A nanobody against a DUF5615 domain-containing protein from Mesorhizobium

A tyrosine on one of the target's helices lay amid the binding site, with methionines and isoleucines nearby and a set of strands alongside. The target was a DUF5615 domain-containing protein from Mesorhizobium, and the binder a nanobody. All structures and outcomes here came from computer prediction, and real binding may differ.

Target sequence: MAWVRLTNDPADVAEVAQDWARSAHSKFLVDENLGPEVARVLRDQGFNVRDVWQEGLDGKSDEAVFQHAWRTRRILLTHDTDFMDDRSFPEHSNAGVVVLPGGHGNDEALGKALAMLVSYMGRMPEIWRKSKIIITANGEMTIRCRQDDGRMGIQRYRVRQGVSEIWEDK

Starting nanobody: EVQLVESGGGLVQAGGSLGLSCSASGLTVRYASSGWYRQAPGKQREFVARIYPFGSKDYADTVKGRFTISRDNAKNTVYLQMNSLKPEDTAVYYCSSETILQREYWGQGTLVTVSS

Here is the predicted structure of the unmutated complex.
């Protein structure tokens, strides 16, 4: 089992990071447990971003926030790993969930995670529907999504020295 | 050096069927969003179908119910099965693939001609 390059093109990550702003089609809902800088950074990059206060969701349950994200077709950005539970937050009403590292005293890790989010998730919002995603403080991204054969699929990505890699579990 | 190579194009009568293949190297189609686009003479390139890394699929309205996209991860190949073909389906068909990095790679195209 090893990390392998995602493509043979050494410029993939750098080009995506430079050009995504003109094709920022993903819409986000930022949960209350992330700092206000998350929404600001994403808006500066051209994304359509709302937070729970703008949507009138402050003080509402996590289930209400999740359903609102589905109804408004927004990828939910949160620090709360409880959203990863498919029994409470089912895939049939999941518009996409991304768990980011906590912002509390961890600005560098959050900044790296946001850069990875922007690089990977900006252009094709449809790819992320029904997915549940964790981006870790060390810059690894794990995507969990139902496959077309009905089994749950998992893909793991990282950026290392400007190169995107995927974990091949063989 | 990412390469996509289409095959399977040709001449077919209206109402007939044709299967296209797109063989990939330099990327692994399991981890890519791969699709088909077409361009008729004098027209803009248009979306036909796409298959996503976890297997969900999307189709242009003009081909829904007639065309099927699929993928064979072991052969690193993406397919487009075209049924109930119409003269309006005549075009050069292009395969495209991109990983989650959103950089698209394109094949050279394969010509499909549907005669009346």

Numbering runs sequentially along each chain, without an antibody scheme, and mutated positions always belong to the binder. At the start, binder I100 and L101 in CDR3 rested on that tyrosine, target Y120. F54 in CDR2 lay across target strand residues including I143, C145 and Q155, while Y31 in CDR1 touched target Q155 and I166.

The first round combined Y to F at position 31, G to R at 55 and I to L at 100. The predicted effect on binding was very unfavorable. Y31 had leaned on target Q155 and I166, G55 had grazed D148, and I100 had met Y120, W128 and Y157. The variant could not be placed reliably, leaving no new contacts to explain the loss.

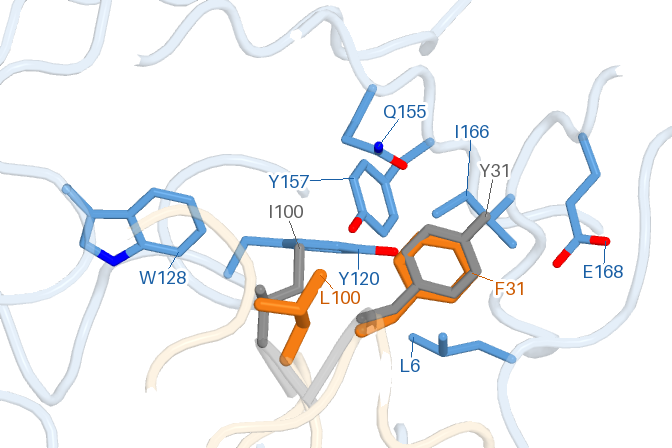
I to L at 100 and Y to F at 31 near target Y120, Y157 and I166, with old side chains gray, new ones orange and target residues blue. The close-ups each come from a single predicted structure, whose polar contacts are dashed; a bond that most other predictions lack is treated as absent in the text.

Round two tried L to F at position 27 in CDR1 and Q to F at 102 in CDR3. In silico, affinity fell sharply. L27 had hardly reached the target, whereas Q102 had rested on target R123 with a backbone hydrogen bond. Again no trustworthy pose emerged, and the starting sequence remained the working design.

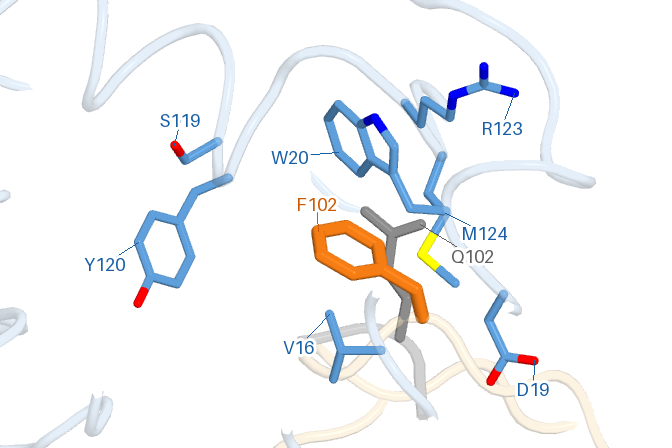
Q to F at 102 with target W20, Y120 and R123.

With E to W at position 98 and L to F at 101, both in CDR3, predicted binding came out much stronger. Position 98 traded a salt bridge with target R123 for packing on S119, R123 and M124. The binder shifted, and position 101 left target L6, Y120 and S164 for A11, V16, M116, S119 and V159. Large rings probably suited this mostly nonpolar surface. Binder Y31 also gained a hydrogen bond to target E168, and the variant became the working design.

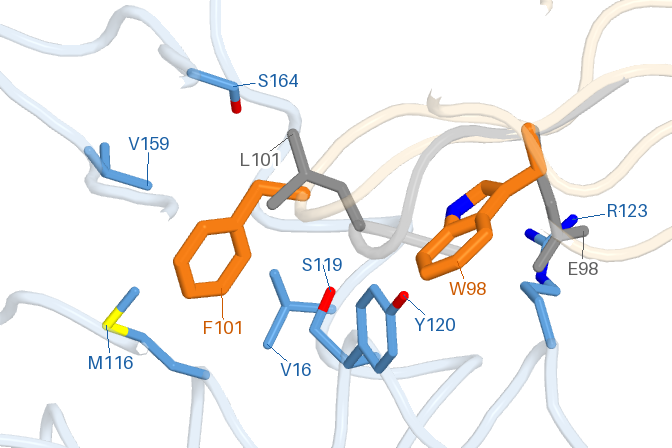
L to F at 101 and E to W at 98 near target M116, R123 and V159, with the old binder laid onto the new pose.

Next came S to T at position 34, P to N at 53 and T to V at 99, which made the modelled binder stickier. P53 in CDR2 had rested on target M124; asparagine, with its polar amide, instead hydrogen-bonded to Y120 and Q155. V99 added target T7 to its L6 contact, and position 34 made no lasting contact in either form. The new bonds plausibly helped, and all three mutations were kept.

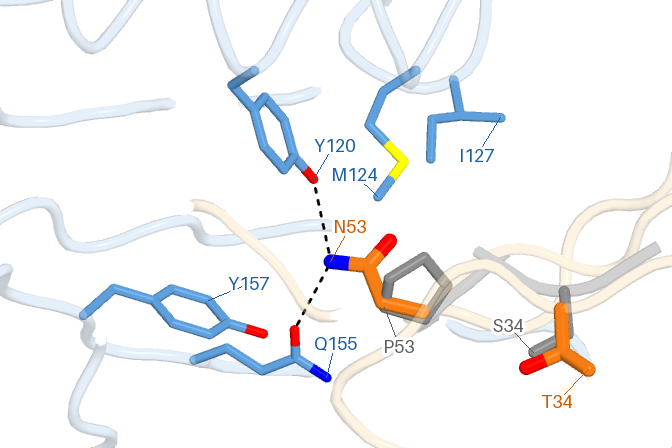
P to N at 53 and S to T at 34 with target Y120, M124 and Q155.

After G to F at position 26 and Y to N at 31, both in CDR1, the predicted interaction suffered badly. F26 only skimmed the target, as glycine had. N31 kept the hydrogen bond to target E168 and touched I166 but lost L6 and Q155, suggesting that a polar group could not replace tyrosine's broad ring.

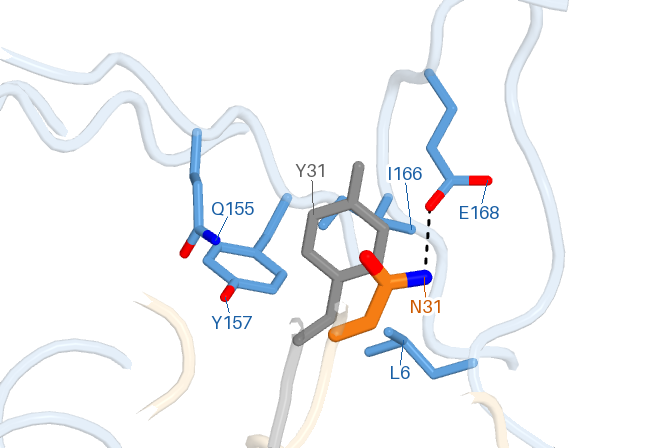
Y to N at 31 with target L6, Q155, I166 and E168.

Round six paired S to I at position 33 in CDR1 with Y to T at 52 in CDR2. The computed effect was favorable. Position 33 moved from target M124 to I127, a good nonpolar match for isoleucine. T52 kept I127 while giving up tyrosine's contacts with M124 and P125. Perhaps the smaller residue made room, since binder R50 gained a salt bridge to target E126 and W98 reached I127. This became the working design.

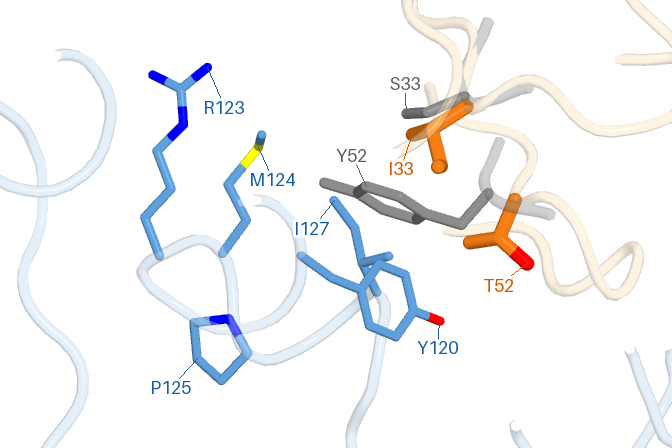
Y to T at 52 and S to I at 33 with target M124, P125 and I127.

T to S at position 52 and E to Y at 104 in CDR3 greatly lowered affinity in silico. S52 still touched target I127, but Y104 offered only a hydrogen bond to R123 where glutamate had formed a salt bridge. Losing that charge pair may have mattered, as may the loss of CDR1 backbone bonds to target L6 and T7.

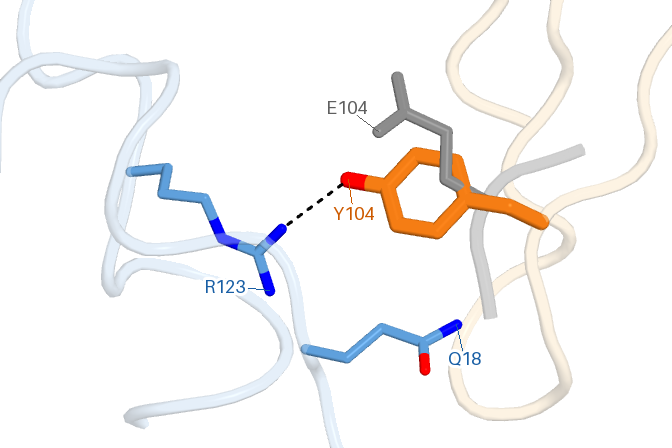
E to Y at 104 with target Q18 and R123.

With F to V at position 54, I to L at 100 and R to G at 103, modelled binding was far weaker. F54 had covered target I143, C145, Q147 and G153 through Q155, with a backbone bond to D148. Valine, apparently too small, reached only C145 and Q147. L100 kept target Y120 and Y157 but lost a backbone bond to S164, while position 103 stayed marginal.

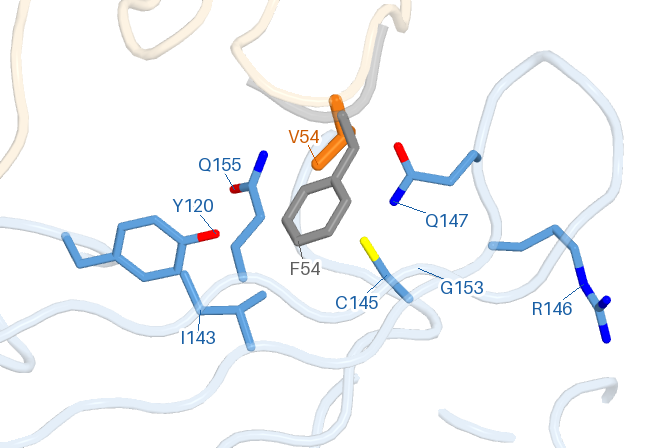
F to V at 54 with target I143, C145, Q147 and Q155.

Round nine, D to F at position 58 in CDR2 and F to K at 101, left the binder less sticky in the prediction. F58 added target I127 to its E126 contact. F101 had by then settled among target V13, M116, M141, Y157 and V159, whereas lysine touched only S119 and V159. A charge probably suited that greasy pocket poorly.

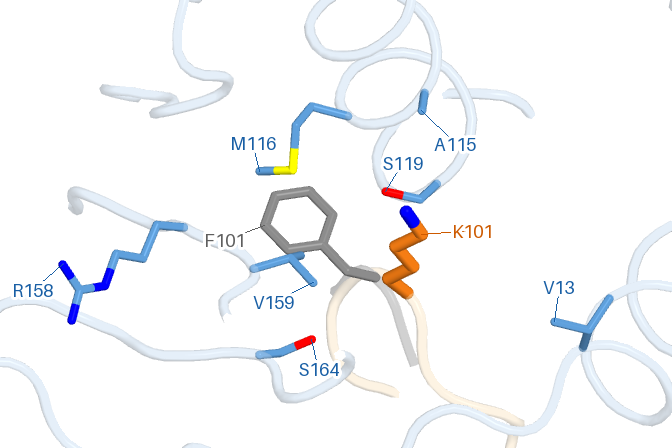
F to K at 101 with target V13, M116, S119 and V159.

Under G to K at position 26 and N to E at 53, the computed interaction deteriorated greatly. Glycine's backbone had come to bond with target T7 and N8, which lysine merely brushed. E53 bonded to target Y120 in place of Q155 and Y157. Unlike asparagine, glutamate's side chain cannot normally donate hydrogen bonds, which may have contributed.

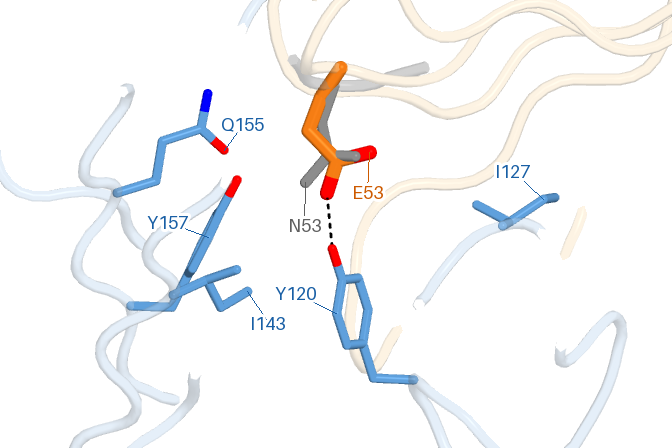
N to E at 53 with target Y120, Q155 and Y157.

N to H at position 53 with F to Y at 101 was predicted to be strongly unfavorable. H53 kept a backbone bond to target Q155, but its side chain bonded to Y120 instead of Q155 and Y157. Y101 retained target V13, M116 and V159 and gained R158, yet lost M141 and Y157, perhaps because its hydroxyl fitted the pocket poorly.

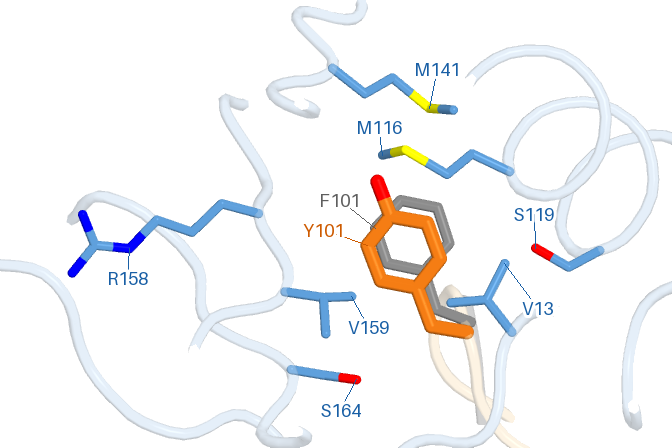
F to Y at 101 with target V13, M116, M141 and V159.

Round twelve introduced D to W at position 58 and W to V at 98. In silico, affinity dropped. W58 added target I127, as phenylalanine had. W98 had spanned target W20, Y120, M124 and I127, but valine reached only M124, so nonpolar character without size seemed insufficient.

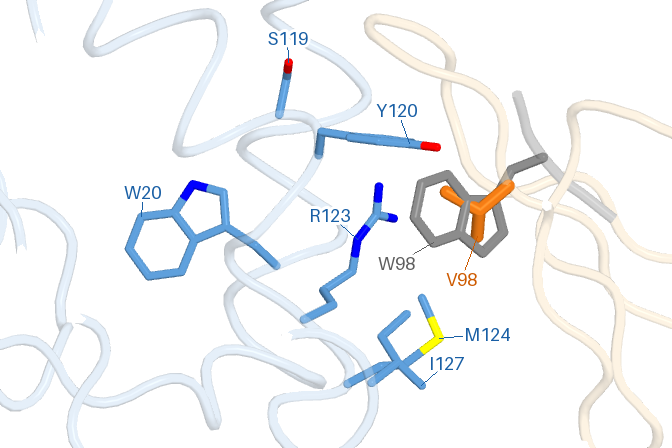
W to V at 98 with target W20, Y120, M124 and I127.

With F to Y at position 54 and S to T at 56 in CDR2, predicted binding came out much weaker. Y54 preserved most of phenylalanine's contacts, losing target I154 and adding a hydrogen bond to the I143 backbone. Position 56 remained peripheral. Binder T28, Y31 and R50 each lost some packing, but the local changes did not explain so large a fall.

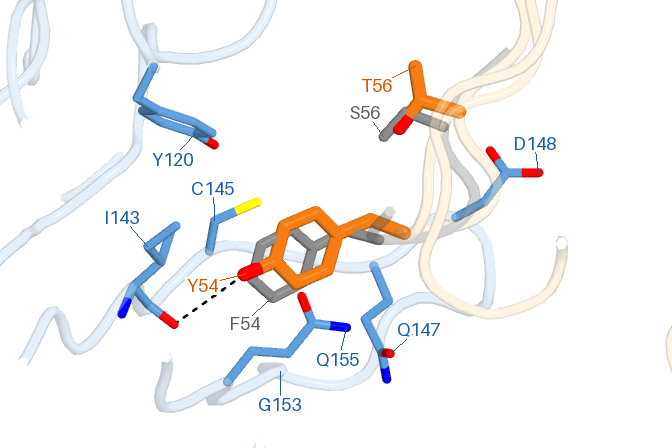
F to Y at 54 and S to T at 56 with target I143, C145 and D148.

L to S at position 27, F to L at 54 and Q to I at 102 rendered the modelled binder far less sticky. Position 27 hardly touched the target either way. L54 lost target Q147, I154 and the backbone bond to D148. Q102 had hydrogen-bonded to target S164 and the G162 backbone; isoleucine added packing on D9 and A11, but its nonpolar side chain could not supply such bonds.

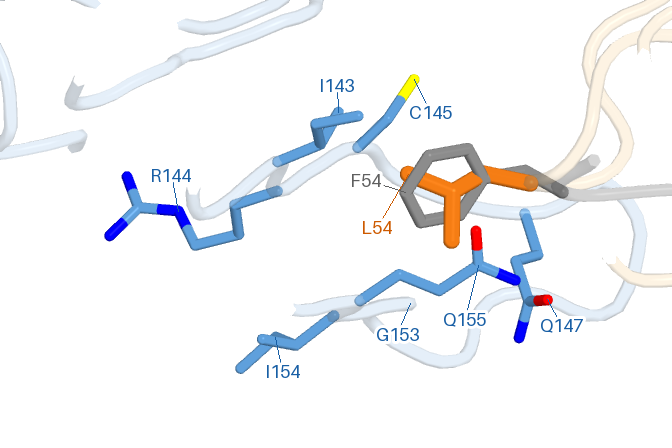
F to L at 54 with target I143, C145, Q147 and Q155.

After Y to G at position 31 and I to L at 33, the predicted interaction suffered. Without a side chain, position 31 lost its packing on target L6, Q155 and I166 and its bond to E168. L33 met target W128 instead of I127, and the salt bridge between binder R50 and target E126 disappeared.

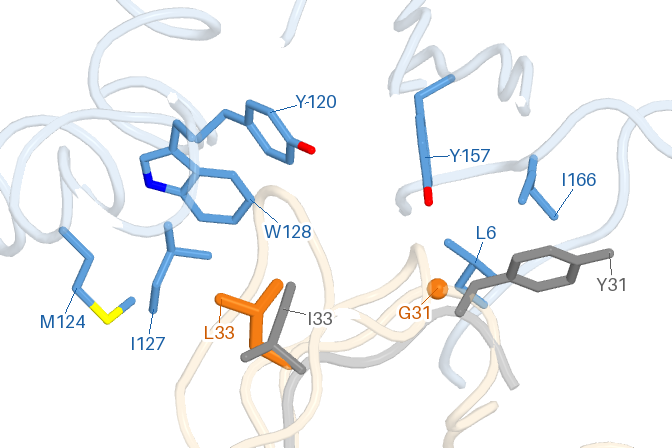
Y to G at 31 and I to L at 33 with target L6, I127, W128 and I166.

Round sixteen brought W to F at position 98, F to L at 101 and Q to T at 102. The computed effect was highly unfavorable. F98 kept target Y120 and M124 but missed W20 and I127. L101 held M116 and V159 but exchanged V13, M141 and Y157 for A11 and A115. T102 touched only target T7, losing glutamine's hydrogen bonds. Each smaller side chain seemed to fall short.

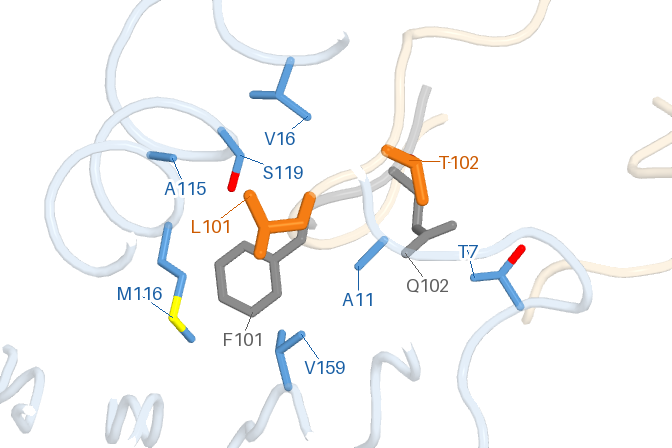
F to L at 101 and Q to T at 102 with target T7, M116 and V159.

F to L at position 54, now with E to D at 104, sharply reduced affinity in silico. D104 preserved the salt bridge to target R123 and added W20, whereas L54 kept only C145 and Q155. The missing ring was the likelier cause.

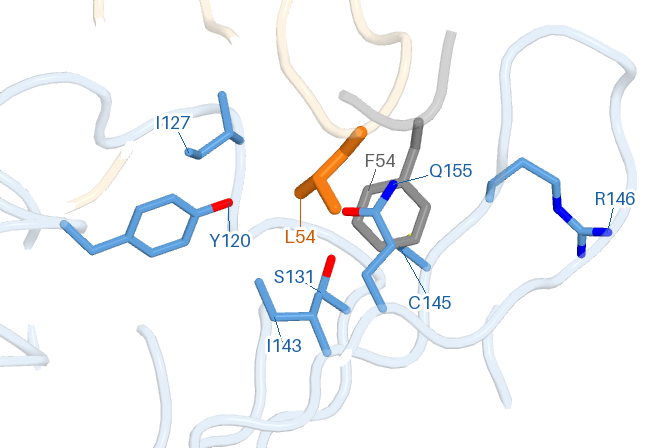
F to L at 54 with target I143, C145 and Q155.

With G to Y at position 55, F to H at 101 and R to Y at 103, predicted binding was weaker. Both tyrosines firmed up marginal contacts: Y55 rested on target D148, and Y103 on A11 and V16 with a hydrogen bond to E15. The more polar H101 bonded to target S119 but lost V13 and Y157, and binder R50 lost its salt bridge. These losses apparently outweighed the gains.

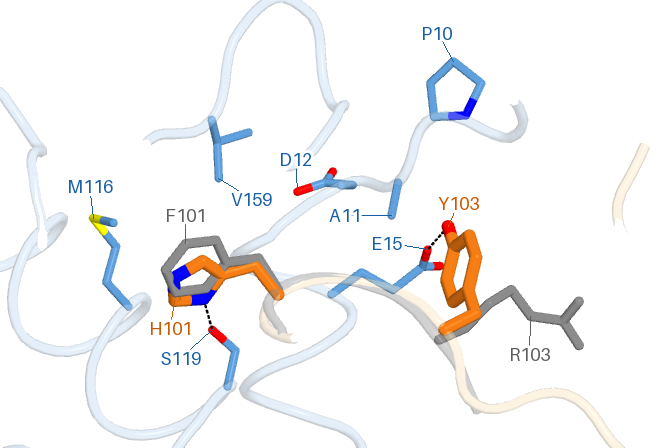
F to H at 101 and R to Y at 103 with target A11, E15, M116 and S119.

The best design overall came from round six, carrying I33, T34, T52, N53, W98, V99 and F101. It had a confidently modelled interface and was predicted to bind far better than the start.

Final nanobody: EVQLVESGGGLVQAGGSLGLSCSASGLTVRYAITGWYRQAPGKQREFVARITNFGSKDYADTVKGRFTISRDNAKNTVYLQMNSLKPEDTAVYYCSSWVIFQREYWGQGTLVTVSS

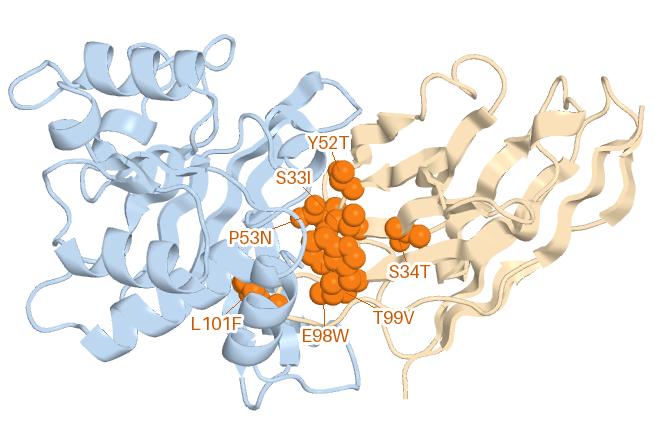
The whole final complex, target pale blue and binder pale orange, with side chains that differ from the start as orange spheres.

Because mutations always came in groups, preferences at single positions remain inferences. The predictions favored aromatic side chains at the core: binder W98 across target W20, Y120, M124 and I127, F101 among V13, M116, M141, Y157 and V159, and F54 over the strands around C145. Binder Y31 supplied both a ring and a hydrogen bond to target E168. Branched side chains suited the gaps, with binder I33 and T52 on target I127 and I100 on Y120 and Y157.

Around that core, the predictions favored amides at binder 53 and 102 for hydrogen bonds, an acid at 104 facing target R123, R50 facing E126, and glycine at 26 beside T7 and N8. They disfavored designs that shrank the aromatic anchors or made 54 or 101 more polar, even by one hydroxyl, and extra bulk at 55, 58 or 103 did not rescue a design with an altered anchor.